# Side-chain swaps in a nanobody against a Bacillaceae glutaredoxin domain

The surface this nanobody covered on its target, a glutaredoxin domain-containing protein from Bacillaceae, ran from a cysteine-bearing loop and its neighbours to a helix rich in charged residues. Every structure and binding outcome here was computed, not measured.

Target: MKKNYGVTVFTMPHCPACINLKKWLIKENITFTEKDIIKDLKAQKEFEDLSLKYTPTIFIENGEETHKFIGAPIKELEKILLSESSSK

Starting nanobody: QVQLQESGGGLVQAGGSLRLSCAASGSISGIVRIGWYRQAPGKEREQVAGITSDGETLYADSVKGRFTISRDNDTVYLQMNSLKPEDTAVYYCAAWSVRGGPPWRPLMYWGQGTQVTVSS

A model of the two together, with the target as the first chain:
């Protein structure tokens, strides 16, 4: 059974860390919502309203907790997303 | 550094047209989007239109079908047709750039703004 997390990633074009994060999420079969702050006006507004400054910024939510990370800290993401996930 | 120079604002009657220009100069190779914001008195600044470095155009619902954004080299134009009094605002050219290293950050640059006034 997959974990009950919502994963949201704020990205922009020409961001190597954004590319690497998305590749890792896809490799691990983690469903995520991408919010491209350059190509999506609503994403850009949200990024500004939350006073975010960096891409990638990732939010992981499960109804009880919200985790926020800046950059692509794969080891920390593994602890949250993969510790109870099915093996592949 | 990116410098943005706007021009083309002014006074026009409702139903009229204006064309805004924004010339970008400086370190422009990193720009991923140039566009327009506007701010009316007593309101929040809002996005109006944008054009990405790969040519995609973006419009706010309030201006779709009336405004057209285009780019010629380092100059971006906003053709504003069928103007309404509600379009009265200061219009700002803005550019998004990709700079630096980890953590990666977008940088925004702003022009000084040009007034557009639409009389009824």
């Amino acid at each position: 059974m997959k974990k009950n997390y919502g994963v949201t990633v704020f990205t922009m074009p020409h961001c190597p860390a954004c590319i690497n994060l998305k590749k890792w999420l896809i490799k691990e079969n983690i469903t995520f919502t991408e919010k491209d702050i350059i190509k999506d006006l609503k994403a850009q507004k949200e990024f500004e309203d939350l006073s975010l400054k960096y891409t990638p910024t990732i939010f992981i939510e499960n109804g009880e907790e919200t985790h926020k990370f800046i950059g692509a800290p794969i080891k920390e993401l593994e602890k949250i997303l993969l510790s109870e996930s099915s093996s592949k | 550094q990116v410098q943005l120079q706007e021009s083309g604002g002014g006074l026009v009657q409702a139903g009229g047209s204006l064309r805004l220009s924004c010339a970008a100069s400086g370190s422009i190779s990193g720009i991923v989007r140039i566009g327009w914001y506007r701010q009316a008195p007593g309101k929040e600044r809002e996005q109006v239109a944008g054009i990405t470095s790969d040519g995609e155009t973006l419009y706010a619902d309030s201006v779709k079908g009336r405004f057209t954004i285009s780019r010629d080299n380092d100059t971006v134009y906003l053709q504003m047709n069928s103007l309404k009094p509600e379009d009265t605002a200061v219009y700002y050219c803005a550019a998004w750039s990709v700079r630096g290293g980890p953590p990666w950050r977008p940088l925004m640059y702003w022009g000084q703004g040009t007034q557009v006034t639409v009389s009824s």

Numbering is sequential along each chain, rather than by an antibody scheme. Swaps were all in the binder, each mutant being built on the best design so far, the incumbent.

## p.Trp104Ser and p.Arg105Glu

The binder with p.Trp104Ser and p.Arg105Glu was predicted to bind more avidly than the starting design, and became the incumbent. In CDR3, serine gave up tryptophan's contacts with target Pro16 and Ala17, but kept Cys15 and the backbone hydrogen bond to Thr55. Glutamate lay against target Tyr54, as arginine had. Either reduced bulk or reversed charge could have helped.

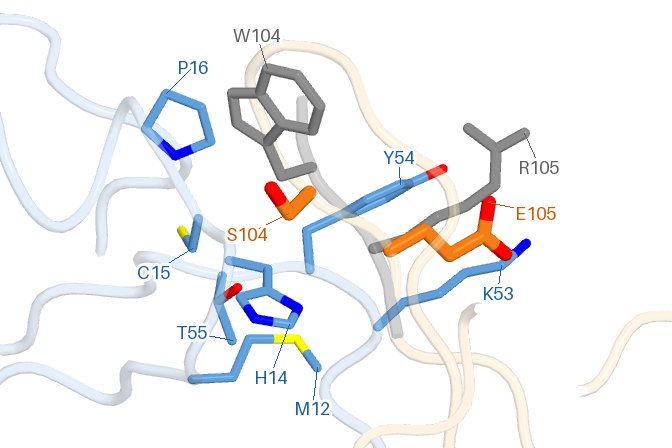
Binder p.Trp104Ser and p.Arg105Glu near target Cys15, Tyr54 and Thr55, with old side chains gray, new ones orange and target residues blue. The close-ups each come from a single predicted structure, whose polar contacts are dashed; a bond that most other predictions lack is treated as absent in the text.

## p.Val32Gln and p.Glu105Trp

For p.Val32Gln with p.Glu105Trp, the computed change in binding was a decrease. In CDR1, glutamine kept valine's contacts with target His14 and Ile38 and added a hydrogen bond to the Pro13 backbone. Tryptophan still met target Tyr54. These contacts did not explain the loss.

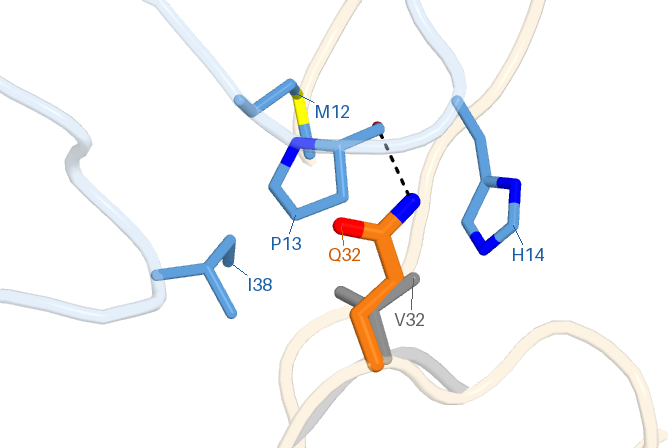
Binder p.Val32Gln beside target Pro13, His14 and Ile38.

## p.Ser97Asp, p.Pro103Asn and p.Met108Glu

The p.Ser97Asp, p.Pro103Asn, p.Met108Glu variant was expected to lose much of its affinity, and could not be placed reliably on the target. Pro103 had rested against target Tyr54 and Ile70, while Ser97 grazed Met12 and Met108 grazed Gln44 and Glu48. Losing the rigid proline, or putting an acid near target Glu48, may have been responsible.

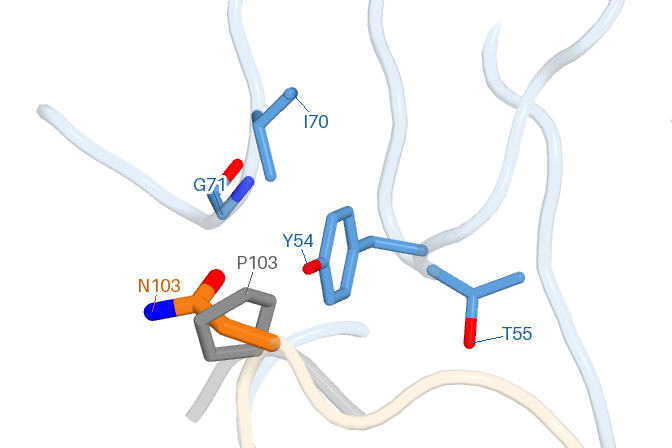
Binder p.Pro103Asn near target Tyr54 and Ile70.

## p.Arg33Asn, p.Tyr59Ile and p.Pro103Arg

Take p.Arg33Asn, p.Tyr59Ile and p.Pro103Arg. Together they hurt predicted binding badly, leaving no trustworthy complex. Arg33 had hydrogen-bonded to target Gln44 and the Ile38 backbone, a span asparagine may be too short for. Tyr59 had only brushed target Leu41. Replacing Pro103 was again a suspect, though not an isolated one.

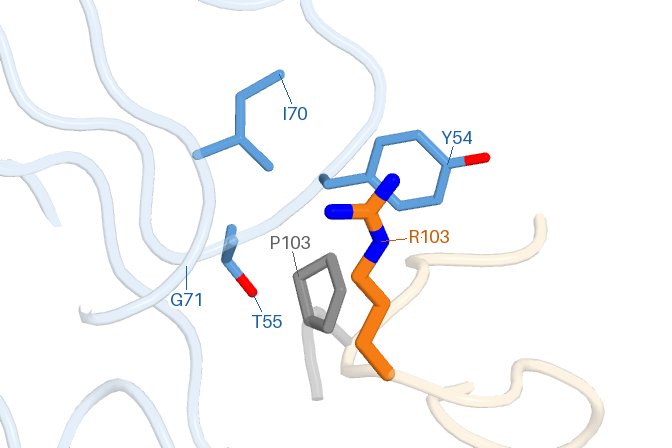
Binder p.Pro103Arg near target Tyr54 and Ile70.

## p.Ser104Pro and p.Pro106Glu

As I read the prediction, p.Ser104Pro with p.Pro106Glu was a large loss for binding, with no dependable docked structure. Proline lacks a backbone NH, so it may have disrupted the pairing with target Thr55. Glutamate put a charge where Pro106 had nestled against the target's hydrophobic Met12, Ile37 and Phe47.

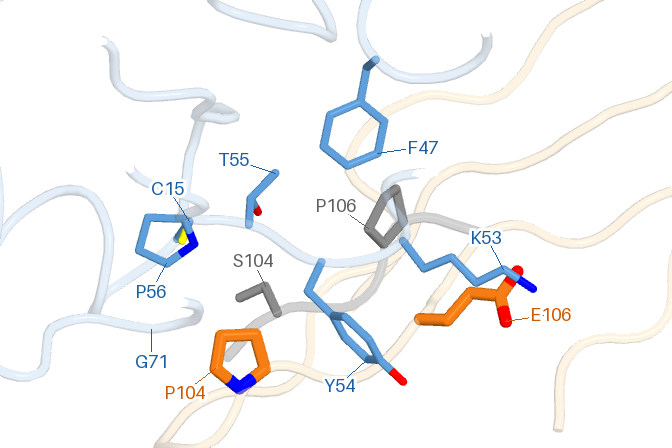
Binder p.Ser104Pro and p.Pro106Glu near target Cys15, Phe47 and Thr55.

## p.Ser104Ile and p.Glu105Arg

Under p.Ser104Ile and p.Glu105Arg, modelled binding was impaired. Isoleucine kept serine's contacts with target Cys15 and Thr55 and added Met12, while arginine stayed against Tyr54. Binder Val32 lost target His14. Both swaps restored features of the starting design, bulk and positive charge, and either could have been the cost.

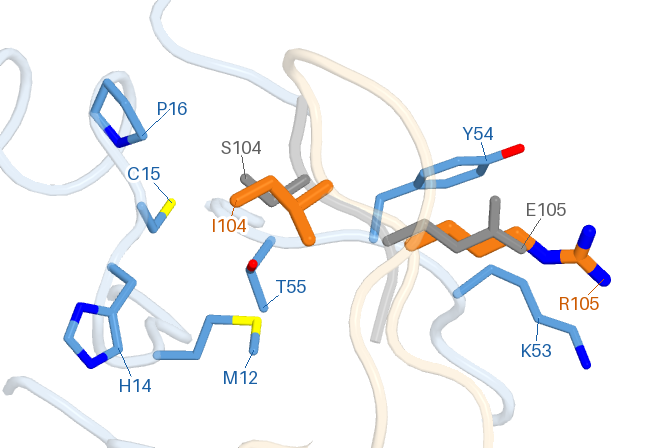
Binder p.Ser104Ile and p.Glu105Arg near target Met12, Cys15, Tyr54 and Thr55.

## p.Gly100Tyr

With p.Gly100Tyr, the binder was expected to hold the target more avidly, and the swap was kept. This CDR3 glycine had made no lasting contact, whereas tyrosine settled against target His14 and Cys15. Covering that loop with a broad ring apparently outweighed binder Val32 losing His14.

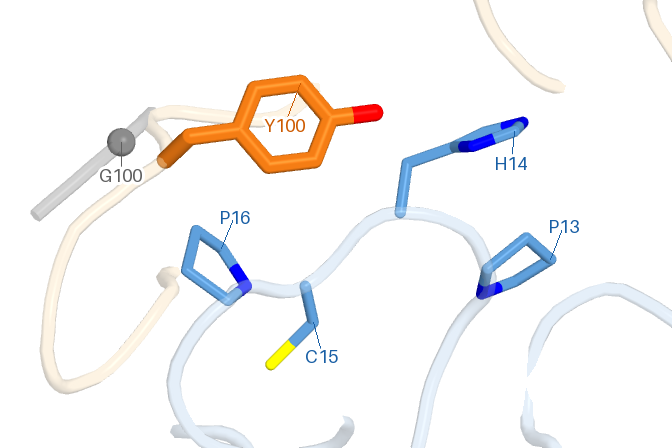
Binder p.Gly100Tyr beside target His14, Cys15 and Pro16.

## p.Glu56Thr

For p.Glu56Thr, the predicted change in binding was essentially none, so the incumbent stayed. The CDR2 glutamate had formed a salt bridge with target Lys39, and threonine made no consistent contact. The bridge was probably dispensable because binder Asp54 also paired with that lysine.

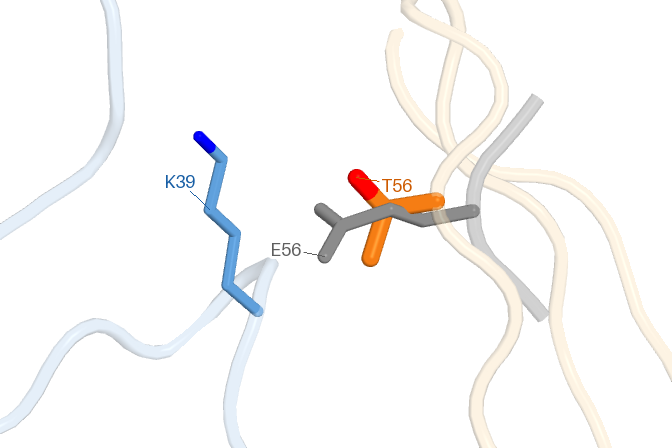
Binder p.Glu56Thr near target Lys39.

## p.Tyr59Leu and p.Pro102Tyr

The p.Tyr59Leu, p.Pro102Tyr variant was predicted to gain affinity and became the incumbent. Position 59 skimmed target Leu41 before and after. Pro102 had just reached target Ala17, but tyrosine covered Pro16 and Ala17 and hydrogen-bonded to Asn20. Binder Tyr100 also picked up Pro16. The new ring was the likelier contributor, though it was not tested alone.

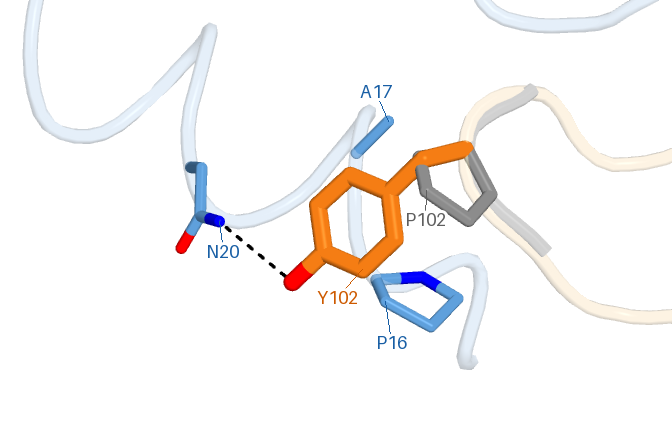
Binder p.Pro102Tyr beside target Pro16, Ala17 and Asn20.

## p.Arg33Lys, p.Trp96Leu and p.Met108Lys

Consider p.Arg33Lys, p.Trp96Leu and p.Met108Lys. They helped predicted binding, and all were carried forward. Lys33 kept arginine's hydrogen bond to target Gln44 and restored one to the Ile38 backbone. Leu96 retained target Ile38 but let go of Ile37 and Gln44. Lys108 turned a glancing contact into a salt bridge with target Glu48, plausibly offsetting the framework's lost contacts with Glu48 and Gln44. No swap could be credited separately.

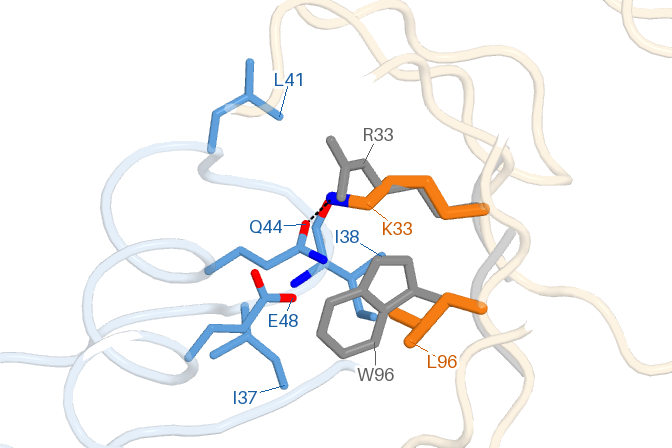
Binder p.Arg33Lys and p.Trp96Leu near target Ile37, Ile38 and Gln44.

## p.Leu59Ile and p.Pro106Tyr

To my eye, p.Leu59Ile with p.Pro106Tyr was a non-event for computed binding, and neither was kept. Position 59 remained marginal to target Leu41. Tyr106 kept proline's contacts with target Met12 and Phe47, reached Ile37, and hydrogen-bonded to Gln44, Glu48 and the Lys53 backbone. Stripping water from those polar groups may have cancelled the benefit.

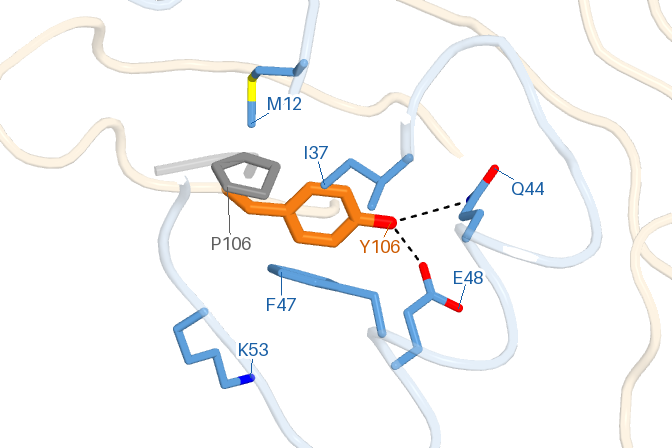
Binder p.Pro106Tyr among target Met12, Gln44, Phe47, Glu48 and Lys53.

## p.Gly55Asp and p.Ser104Tyr

With p.Gly55Asp and p.Ser104Tyr, predicted binding was severely impaired. Neither glycine nor aspartate at CDR2 position 55 engaged the target steadily. Tyr104 kept serine's contacts and spread onto target Met12, His14 and Pro16, while binder Tyr100 lost His14, Cys15 and Pro16. The rings seemed to compete for one patch.

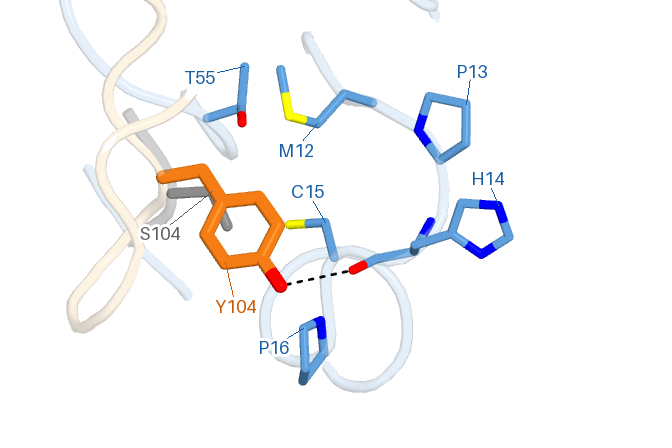
Binder p.Ser104Tyr near target Met12, His14, Cys15 and Pro16.

## p.Ser104Tyr

The binder with p.Ser104Tyr alone was predicted to bind far less avidly than the incumbent, so the aspartate was not needed for the drop. Tyrosine kept the backbone bond to target Thr55 and added one to the His14 backbone, but binder Tyr100 again lost its hold. Serine probably suited this position by leaving room.

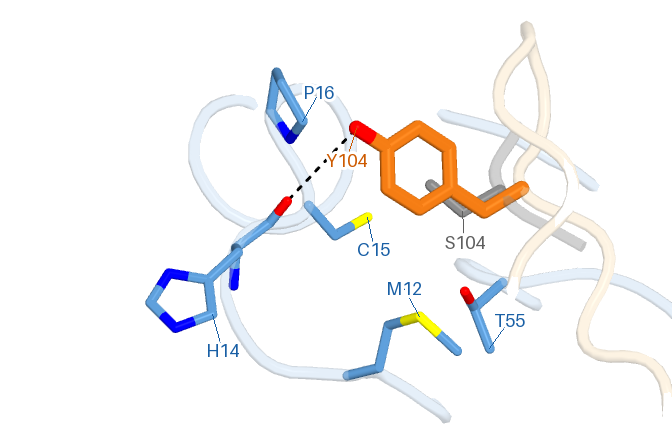
Binder p.Ser104Tyr beside target His14, Cys15, Pro16 and Thr55.

## p.Glu56Gln and p.Leu58Tyr

For p.Glu56Gln with p.Leu58Tyr, computed binding showed little change, and the incumbent stood. Glutamine gave up the salt bridge to target Lys39, and tyrosine kept leucine's contact with Leu41 but not Lys39. Binder Glu44 also lost its bridge to target Lys45, among other contacts. This side of the interface appeared forgiving.

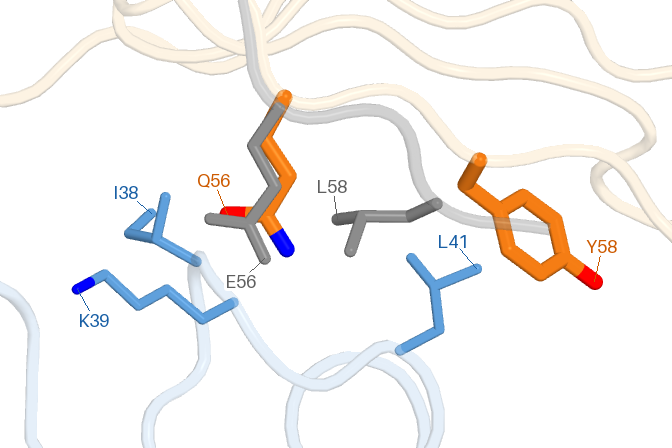
Binder p.Glu56Gln and p.Leu58Tyr near target Lys39 and Leu41.

## p.Val32Leu, p.Leu58Tyr and p.Ser104Asp

The p.Val32Leu, p.Leu58Tyr, p.Ser104Asp variant was expected to lose affinity. Leu32 met target Ile38 more fully than valine, and Tyr58 again let go of Lys39. Asp104 kept the bond to target Thr55 but traded Cys15 for Met12, while binder Tyr100 lost His14 and Cys15. Since Tyr58 had been tolerated before, I suspected the aspartate most.

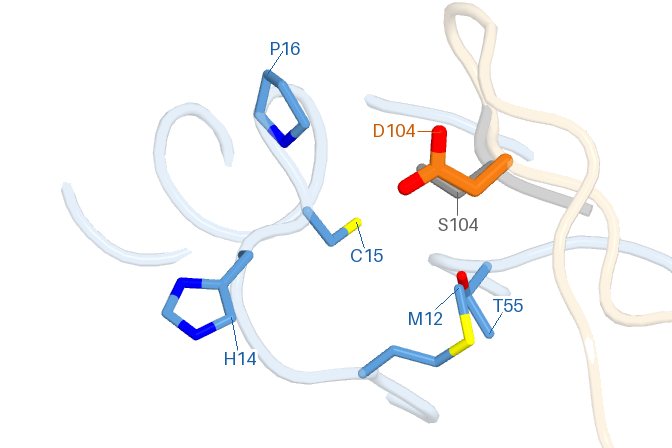
Binder p.Ser104Asp near target Met12, Cys15 and Thr55.

## p.Val98Phe, p.Gly101Met and p.Glu105Ser

Now for p.Val98Phe, p.Gly101Met and p.Glu105Ser. They hurt modelled binding heavily. Phe98 extended valine's reach from target Met12 to Ile37 and Ile38, Met101 lost glycine's faint touch on Pro16 and Ala17, and Ser105 stayed on Tyr54. Binder Tyr100 and Ser104 lost target Cys15, and Tyr102 lost Pro16, suggesting that CDR3 had shifted.

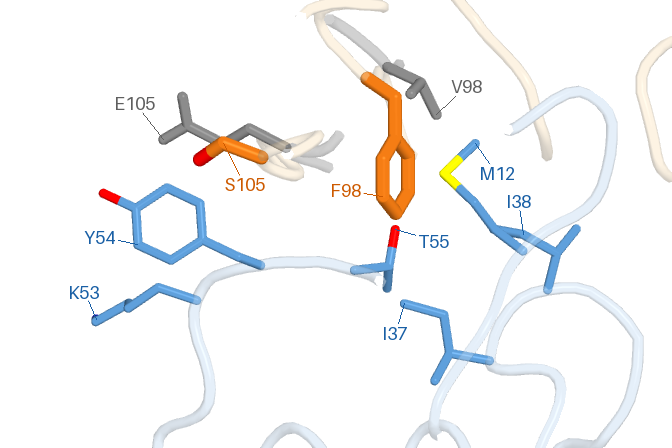
Binder p.Val98Phe and p.Glu105Ser near target Met12, Ile37, Ile38 and Tyr54.

## p.Tyr100Phe and p.Pro103His

The way I see the prediction, p.Tyr100Phe with p.Pro103His was a major loss for binding. Phe100 left target His14, Cys15 and Pro16 for Met12. His103 kept proline's contacts with target Tyr54 and Ile70, but binder Tyr102 came off Pro16 and Ala17. Losing either the hydroxyl or the proline's rigidity could have reshaped the loop.

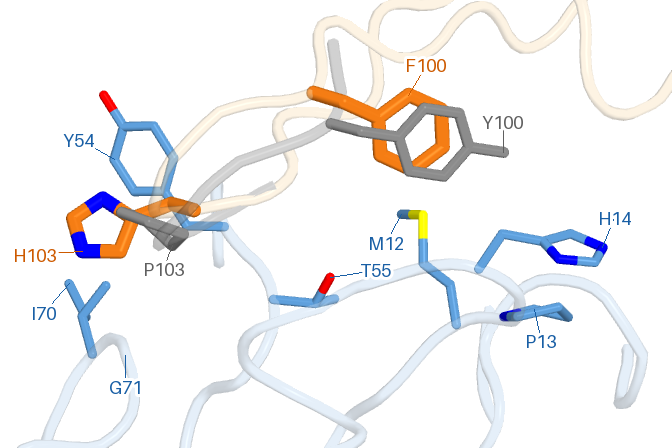
Binder p.Tyr100Phe and p.Pro103His near target Met12, His14, Tyr54 and Ile70.

## p.Glu56Ile and p.Tyr100Leu

Under p.Glu56Ile and p.Tyr100Leu, predicted binding was impaired. Isoleucine replaced the salt bridge to target Lys39 with a nonpolar contact, and leucine touched target His14, Cys15 and Pro16 as tyrosine had. Position 56 had tolerated other swaps, so leucine was perhaps a poorer cover than the flat ring.

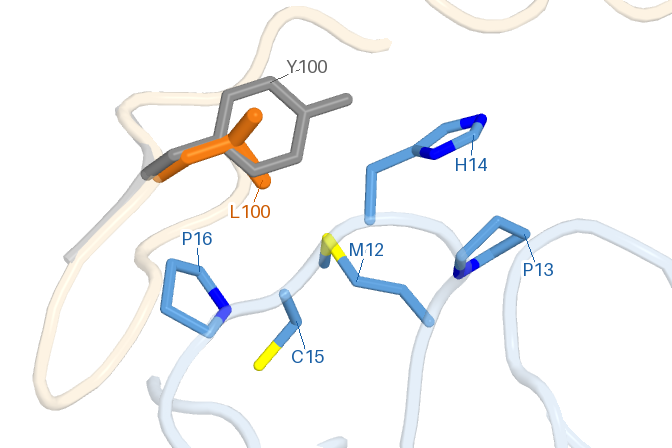
Binder p.Tyr100Leu beside target His14, Cys15 and Pro16.

## What this target wants

The best design carried p.Arg33Lys, p.Tyr59Leu, p.Trp96Leu, p.Gly100Tyr, p.Pro102Tyr, p.Trp104Ser, p.Arg105Glu and p.Met108Lys. It was predicted to bind far better than the start, with a confidently modelled interface.

Final nanobody: QVQLQESGGGLVQAGGSLRLSCAASGSISGIVKIGWYRQAPGKEREQVAGITSDGETLLADSVKGRFTISRDNDTVYLQMNSLKPEDTAVYYCAALSVRYGYPSEPLKYWGQGTQVTVSS

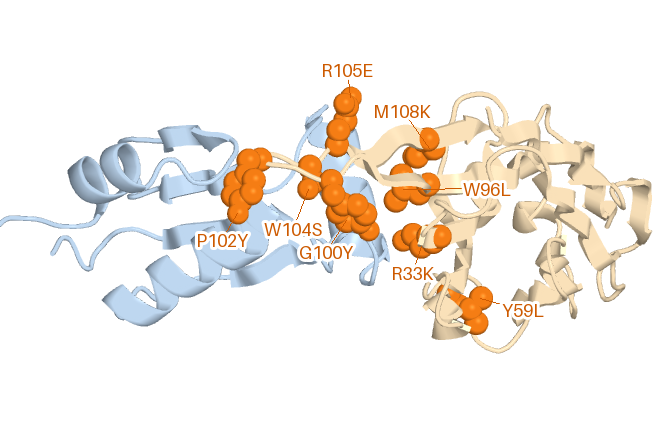
The final complex, with the target pale blue, the binder pale orange and side chains that differ from the start as orange spheres.

The predictions favored binder tyrosines at 100 and 102 covering the target from His14 to Ala17, with a small serine at 104 pairing its backbone with target Thr55. They favored keeping binder Pro103 and Glu105 against target Tyr54, and nonpolar Val98 and Pro106 against Met12, although tyrosine was tolerated at 106. Toward the charged helix, they favored lysine at 33 for target Ile38 and Gln44, leucine at 96 for Ile38, and lysine at 108 for Glu48. Most of these preferences came from combined swaps, and binder positions 56, 58 and 59 looked permissive.

The predictions disfavored bulk at 104, and every mutant replacing Pro103 fared badly. Above all, they argued against buying new contacts at the expense of the tyrosines' seat on the target's Cys15 loop.